# Designing a minibinder against a DUF6318 family protein

The target is a DUF6318 family protein from Intrasporangiaceae.

Target sequence: MSSSATTSPPSPTAAVSIPAAARQHTEEGAKAFAKFYLLTYSKSAFSADAASLEALSSDSCGGCKSLIDLVNGYRAKNQHVDRVALTVDTTMLRPEGTSERPVVDVLAKDARKQVLNADGSVAKVVAAASINFRLTMRWDDNNWEVDDLRVAQ

Starting binder: MKKRYYLFVDVFDSVEEAKKYSKYYKKLVKKLGKNKSGVRVIYSFYYLEDNKIFFYGFIEEEED

All structures and outcomes here come from computational predictions judged at the binding interface, with nothing measured.

## The first strand and the helix

With D10->N + Y24->L, predicted affinity falls sharply, and no reliable binding pose emerges. In the starting binder, D10 on the first strand forms salt bridges with target R94 and R134. Y24 on the helix lies against target M92, R94 and P95 and hydrogen-bonds to target D105. Asparagine lacks the charge, and leucine lacks both ring and hydroxyl, so either edit could be responsible. The starting design remains the incumbent, the one on which the next variant is built.

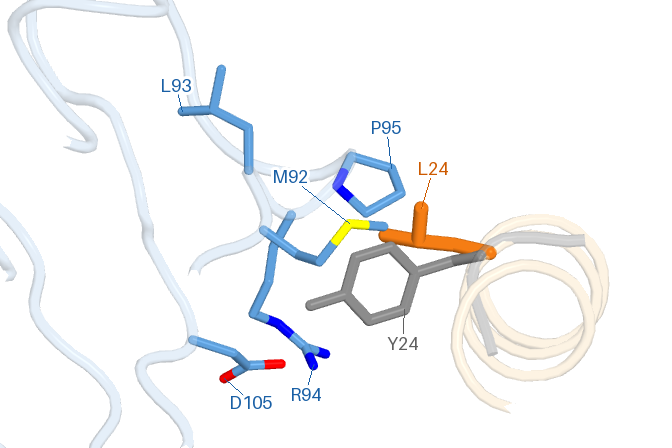
Y24->L overlaid on the starting pose, with the old side chain gray, the new one orange, and target M92, R94, P95 and D105 blue. The close-ups each come from a single predicted structure, whose polar contacts are dashed; the discussion ignores those that don't recur across predictions.

L7->N + F8->L + N35->D improves the modelled interface and becomes the incumbent. On the strand, L7 rested against target Q153, whereas N7 only grazes target N132 and A152. Position 8 brushes target N132 before and after. On the helix, N35 had no consistent partner, but D35 hydrogen-bonds to target T90. A carboxylate is a good acceptor, so this bond may explain the gain, though no edit is tested alone.

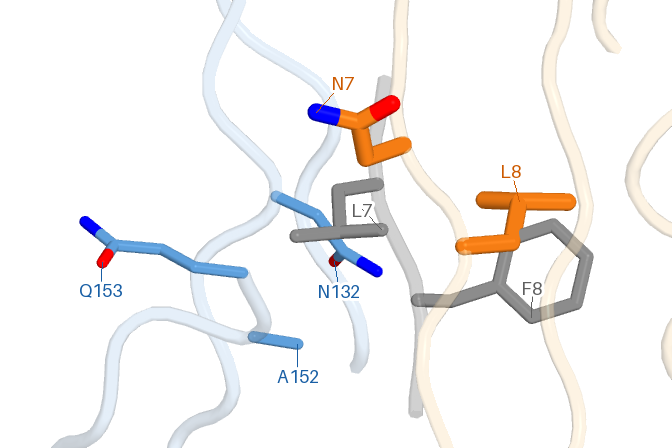
L7->N + F8->L beside target N132, A152 and Q153.

V9->E + K36->Q makes the modelled interface deteriorate badly. V9 sat against target Q153, which E9 hardly reaches. At the helix end, K36 lay against target D89, near the like charge of target K109. Q36 keeps the D89 contact and adds a hydrogen bond, but binder Y6 loses its packing with target A108.

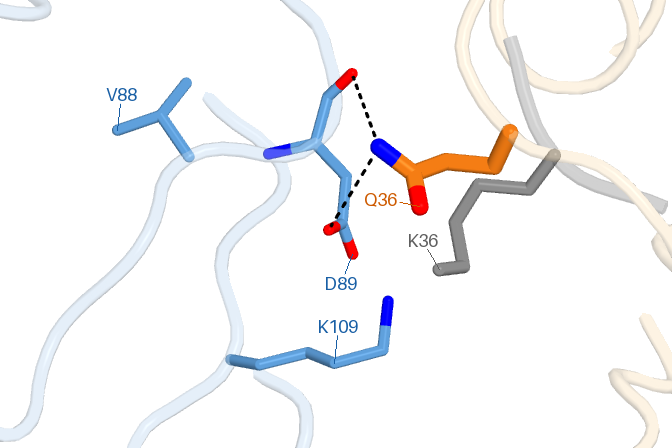
K36->Q with target V88, D89 and K109.

For K36->Q alone, predicted affinity falls steeply. Q36 still touches target D89, and binder Y6 again loses target A108. This edit is therefore enough to do harm in this background, despite removing a possible repulsion. Perhaps lysine's charge is useful beside the target's aspartate, or the swap shifts how the binder sits.

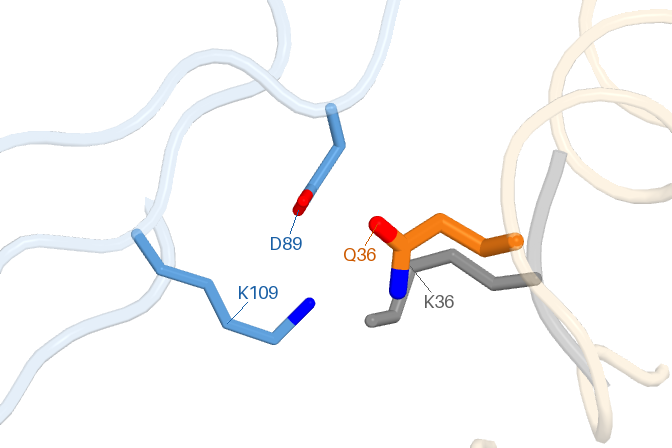
K36->Q near target D89 and K109.

Y5->W + Y24->L brings a large fall in predicted affinity, with no dependable pose. Y5 only skimmed target S130. Y24 covered target M92 through P95 and hydrogen-bonded to target D105 and the M92 backbone. Both variants with leucine here have lost the pose, which casts suspicion on that edit without isolating it.

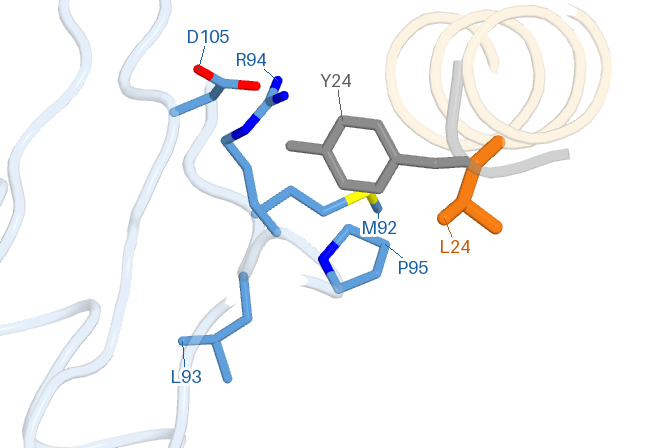
Y24->L on the incumbent's pose, with target M92 through P95 and D105.

Under K31->V, the modelled interface deteriorates severely, and the binder cannot be placed with confidence. Binder K31 reached from the helix to hydrogen-bond with target T90 and the T91 backbone while lying along target M92. Valine is too short to do this, has no side-chain donor and is less suited to a helix. Lysine's advantages apparently outweigh its closeness to the target's own K31.

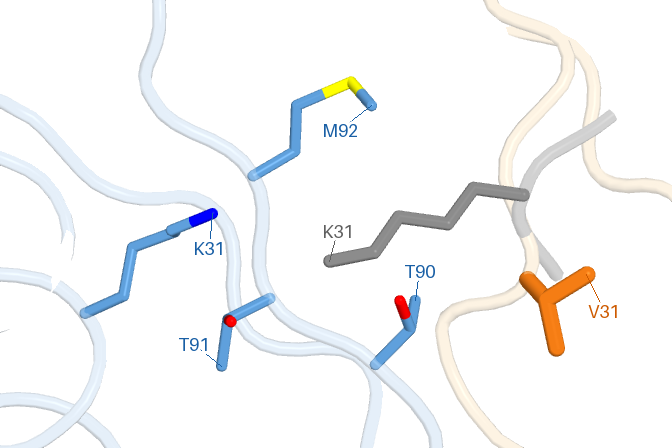
Binder K31->V on the incumbent's pose, facing target K31, T90, T91 and M92.

## The third strand, the helix and its adjoining loop

With F54->Y, predicted affinity rises, and the edit is carried forward. Neither residue at this third-strand position makes lasting contact with the target, although binder E61 gains a hydrogen bond to target S130. The added hydroxyl presumably acts indirectly, in a way the contacts do not reveal.

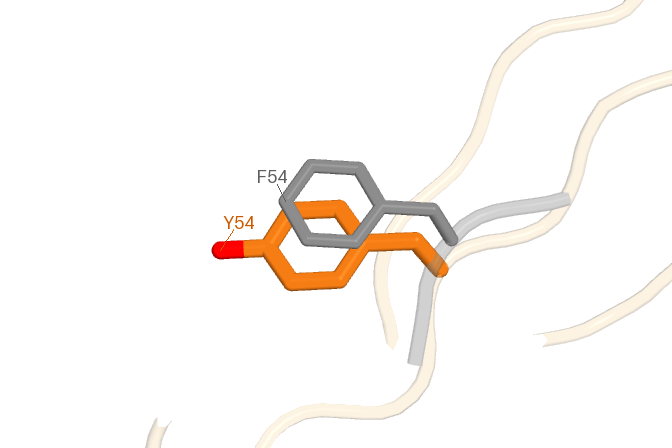
F54->Y, with no target residue near enough to draw.

K20->I + K36->Q sends predicted affinity far down and leaves the pose uncertain. K20 leaned on target P95, probably through its flexible hydrocarbon stem, which branched isoleucine may imitate poorly. However, K36->Q has already been costly alone, so the effect of I20 is unknown.

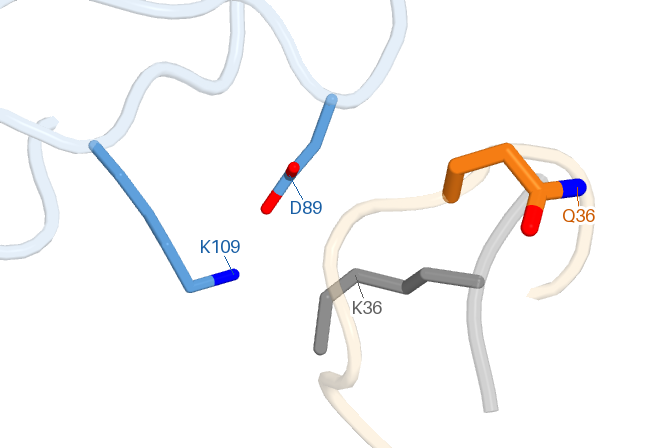
K36->Q on the incumbent's pose, beside target D89 and K109.

After D10->V + Y21->K + E61->K, the modelled interface deteriorates greatly, with no trustworthy pose. Y21 lay across target R94, P95 and E96, hydrogen-bonding to both the side chain and backbone of E96. D10 paired with target R94 and R134, and E61 with target K109. The variant removes a ring and both acids while adding positive charge near basic target residues, a likely mismatch.

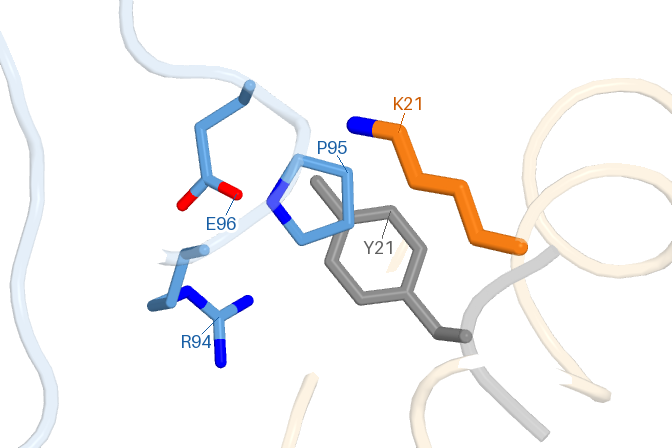
Y21->K on the incumbent's pose, against target R94, P95 and E96.

K36->Q + S37->G raises predicted affinity, and both edits join the incumbent. Q36 contacts target D89 and hydrogen-bonds to its backbone, without lysine's charge near target K109. Loop position 37 has no stable target partner either way. Elsewhere, binder L8 settles against target N132, while binder L32 loses target L107 and binder E61 loses its bond to target S130.

Why might glutamine work now? Glycine allows backbone angles that serine disfavors, and may let the helix end adjust. That is an inference, since G37 is never tried alone and Y54 was absent when Q36 was tested singly.

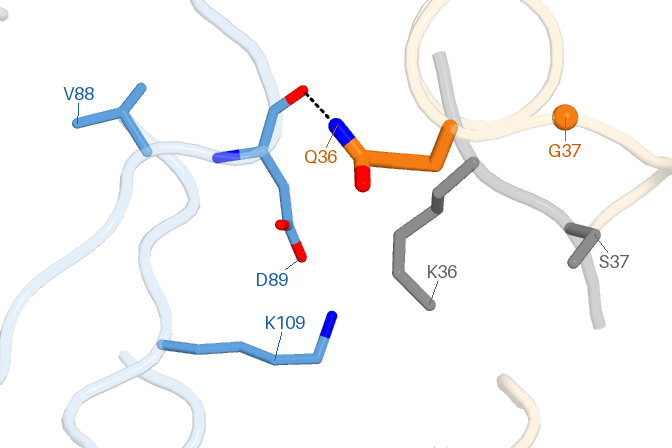
K36->Q + S37->G near target V88, D89 and K109.

## The strands and the helix face

For V9->E + G38->K + G57->A, predicted affinity falls a long way. V9 touched target A152 and Q153 and made a backbone hydrogen bond to target R134, and E9 keeps none of this. Positions 38 and 57 have no persistent target contact before or after, and binder L32 regains target L107. Glutamate may suit the strand less well than valine, though replacing the glycines could also strain the fold.

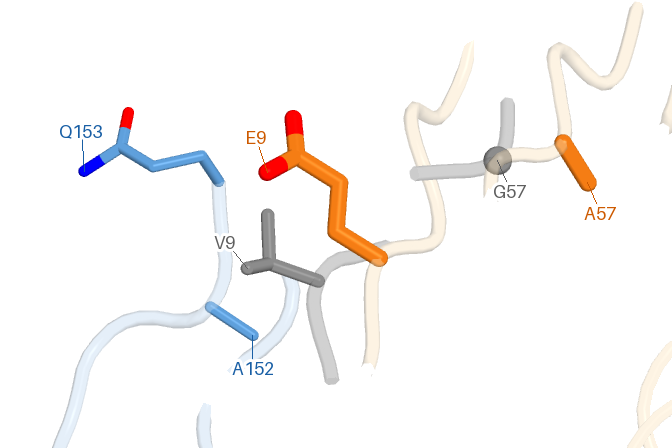
V9->E + G57->A with target A152 and Q153.

Y5->S + F12->V causes a marked deterioration of the modelled interface. Position 5 still just brushes target S130, and position 12 remains without a regular partner. The losses lie elsewhere: binder L8 leaves target N132, binder V9 leaves target A152, and binder Y21 loses its bond to the target E96 backbone. One or both rings may support the binder's shape.

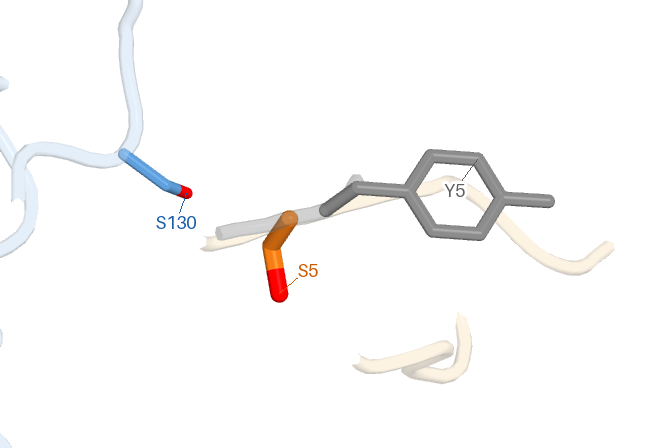
Y5->S next to target S130.

With L8->A + D10->Q + L32->T, predicted affinity falls heavily and the binding mode is unresolved. L8 contacted target N132, D10 paired with target R94, and L32 rested on target D89 and T90. Shrinking both leucines and neutralizing the acid plausibly costs packing and charge attraction together.

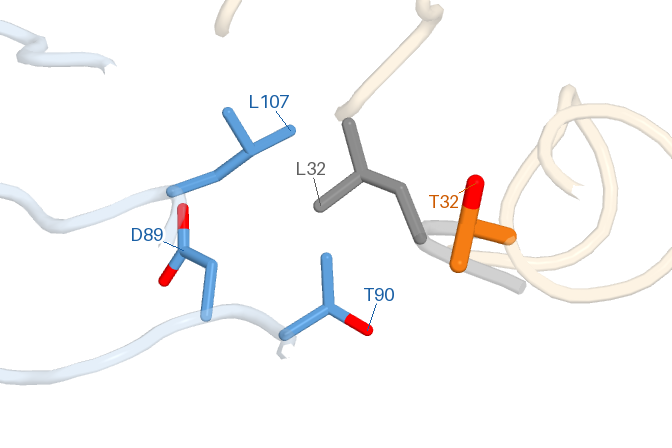
L32->T on the incumbent's pose, near target D89, T90 and L107.

Y21->A + Y24->M + D35->L makes the modelled interface deteriorate drastically, leaving no credible pose. The two tyrosines spanned target M92 through E96 and bonded to target E96 and D105, while D35 bonded to target T90. The nonpolar replacements cannot reproduce those side-chain hydrogen bonds, suggesting that hydrophobicity alone is insufficient here.

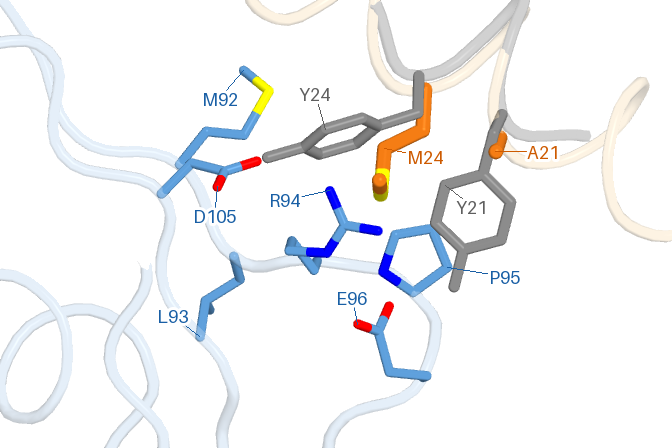
Y21->A + Y24->M on the incumbent's pose, with target M92 through E96 and D105.

K20->M + Y21->L + K31->V produces a steep fall in predicted affinity, again without a secure pose. K20 and Y21 met the target loop around P95, and binder K31 held target T90 and T91. Because K31->V was damaging by itself, this says little about the other two edits.

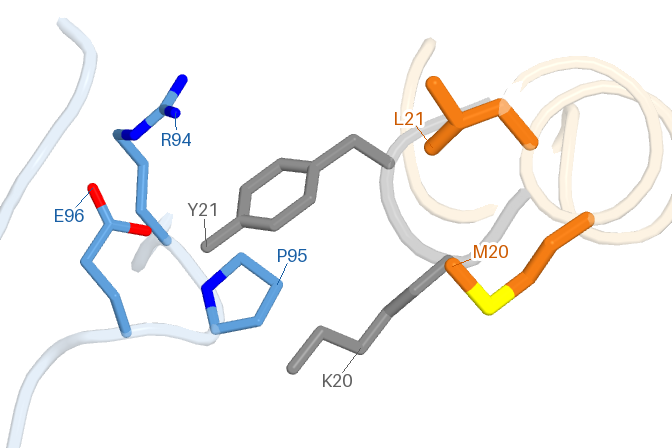
K20->M + Y21->L on the incumbent's pose, beside target R94, P95 and E96.

## Around target D89, K109 and S130

With S44->F + E61->V, the modelled interface improves, making this variant the incumbent. Position 44, on the second strand, has no sustained target contact as either residue. E61 formed a salt bridge with target K109 but also sat near the negative target D89, and V61 engages neither.

Binder R4 now forms a salt bridge with target D89 and a hydrogen bond to target S130, despite approaching the positive target K109. Meanwhile, binder L8 loses target N132, and binder V9 loses its backbone bond to target R134. Removing the glutamate may free R4 for its new partners, though F44 could contribute through the fold.

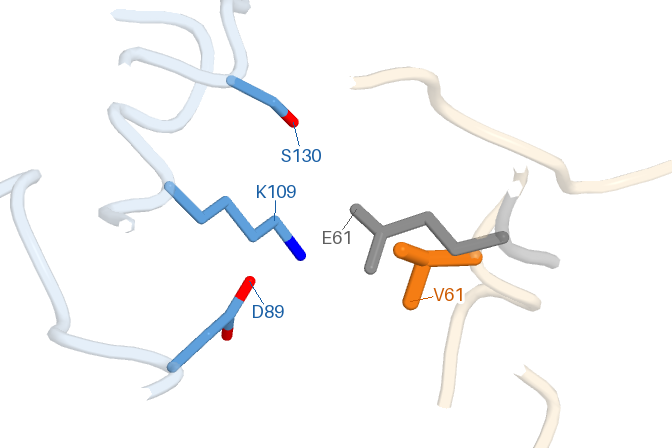
E61->V with target D89, K109 and S130.

Under Y6->D + D10->L, predicted affinity falls sharply and no convincing pose remains. Y6 nestled among target L107, A108, S130 and I131, hydrogen-bonding to target D89 and the L107 and A108 backbone. Aspartate would leave that space underfilled and bring negative charge toward D89, while leucine at position 10 forfeits the salt bridge to target R94.

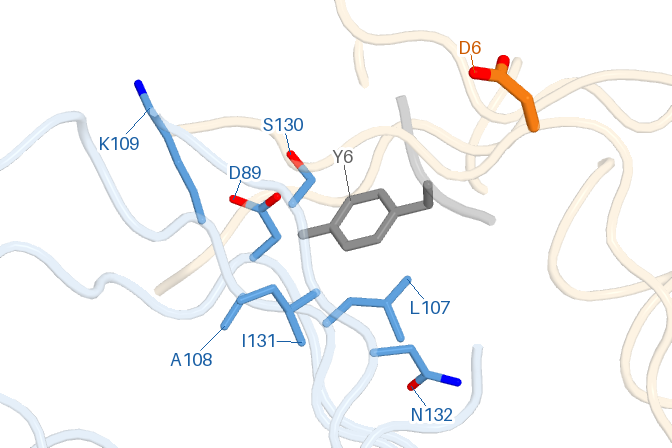
Y6->D on the incumbent's pose, among target D89, L107, A108, S130 and I131.

Y5->H + Y6->F leads to a severe deterioration of the modelled interface, with the binder's placement uncertain. Phenylalanine keeps the ring of Y6 but lacks the hydroxyl that can bond to target D89. That loss is a plausible cause. Still, although Y5 scarcely meets target S130, every variant replacing it fares poorly, so H5 may share the blame.

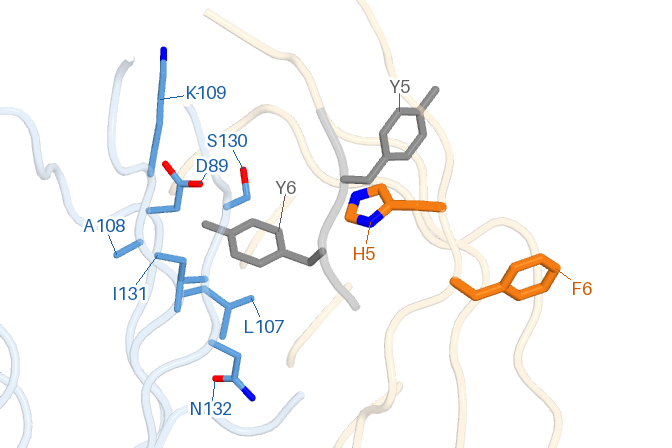
Y5->H + Y6->F on the incumbent's pose, with target D89, L107, A108, S130 and I131.

## What this target wants from a binder

The best design carries L7->N + F8->L + N35->D + K36->Q + S37->G + S44->F + F54->Y + E61->V. Its pose is confidently modelled, and its predicted affinity is far above that of the start.

Final binder: MKKRYYNLVDVFDSVEEAKKYSKYYKKLVKKLGKDQGGVRVIYFFYYLEDNKIYFYGFIEVEED

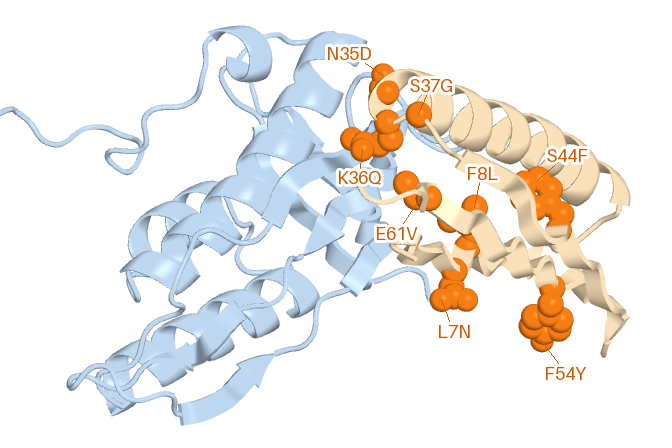
The final complex, with the target pale blue, the binder pale orange and side chains that differ from the start as orange spheres.

The predictions favor side chains that combine packing with hydrogen bonding. On the helix, that means tyrosines at 21 and 24 against target M92 through E96 and D105, and a long donor such as lysine at 31 for target T90 and T91. Leucines at 28 and 32 cover target L107, and D35 bonds to target T90. Glutamine at 36 is favored only in the company of G37.

On the first strand, the favored pattern is R4 and Y6 toward target D89, valine at 9 against target Q153, and an acid at 10 for target R94. Away from direct contact, Y54 helps, as does the pair F44 and V61.

The predictions argue against valine at 31 and, on evidence from combined edits only, against replacing the interface tyrosines, neutralizing D10, putting glutamate at 9 or trimming the rings at 5 and 12.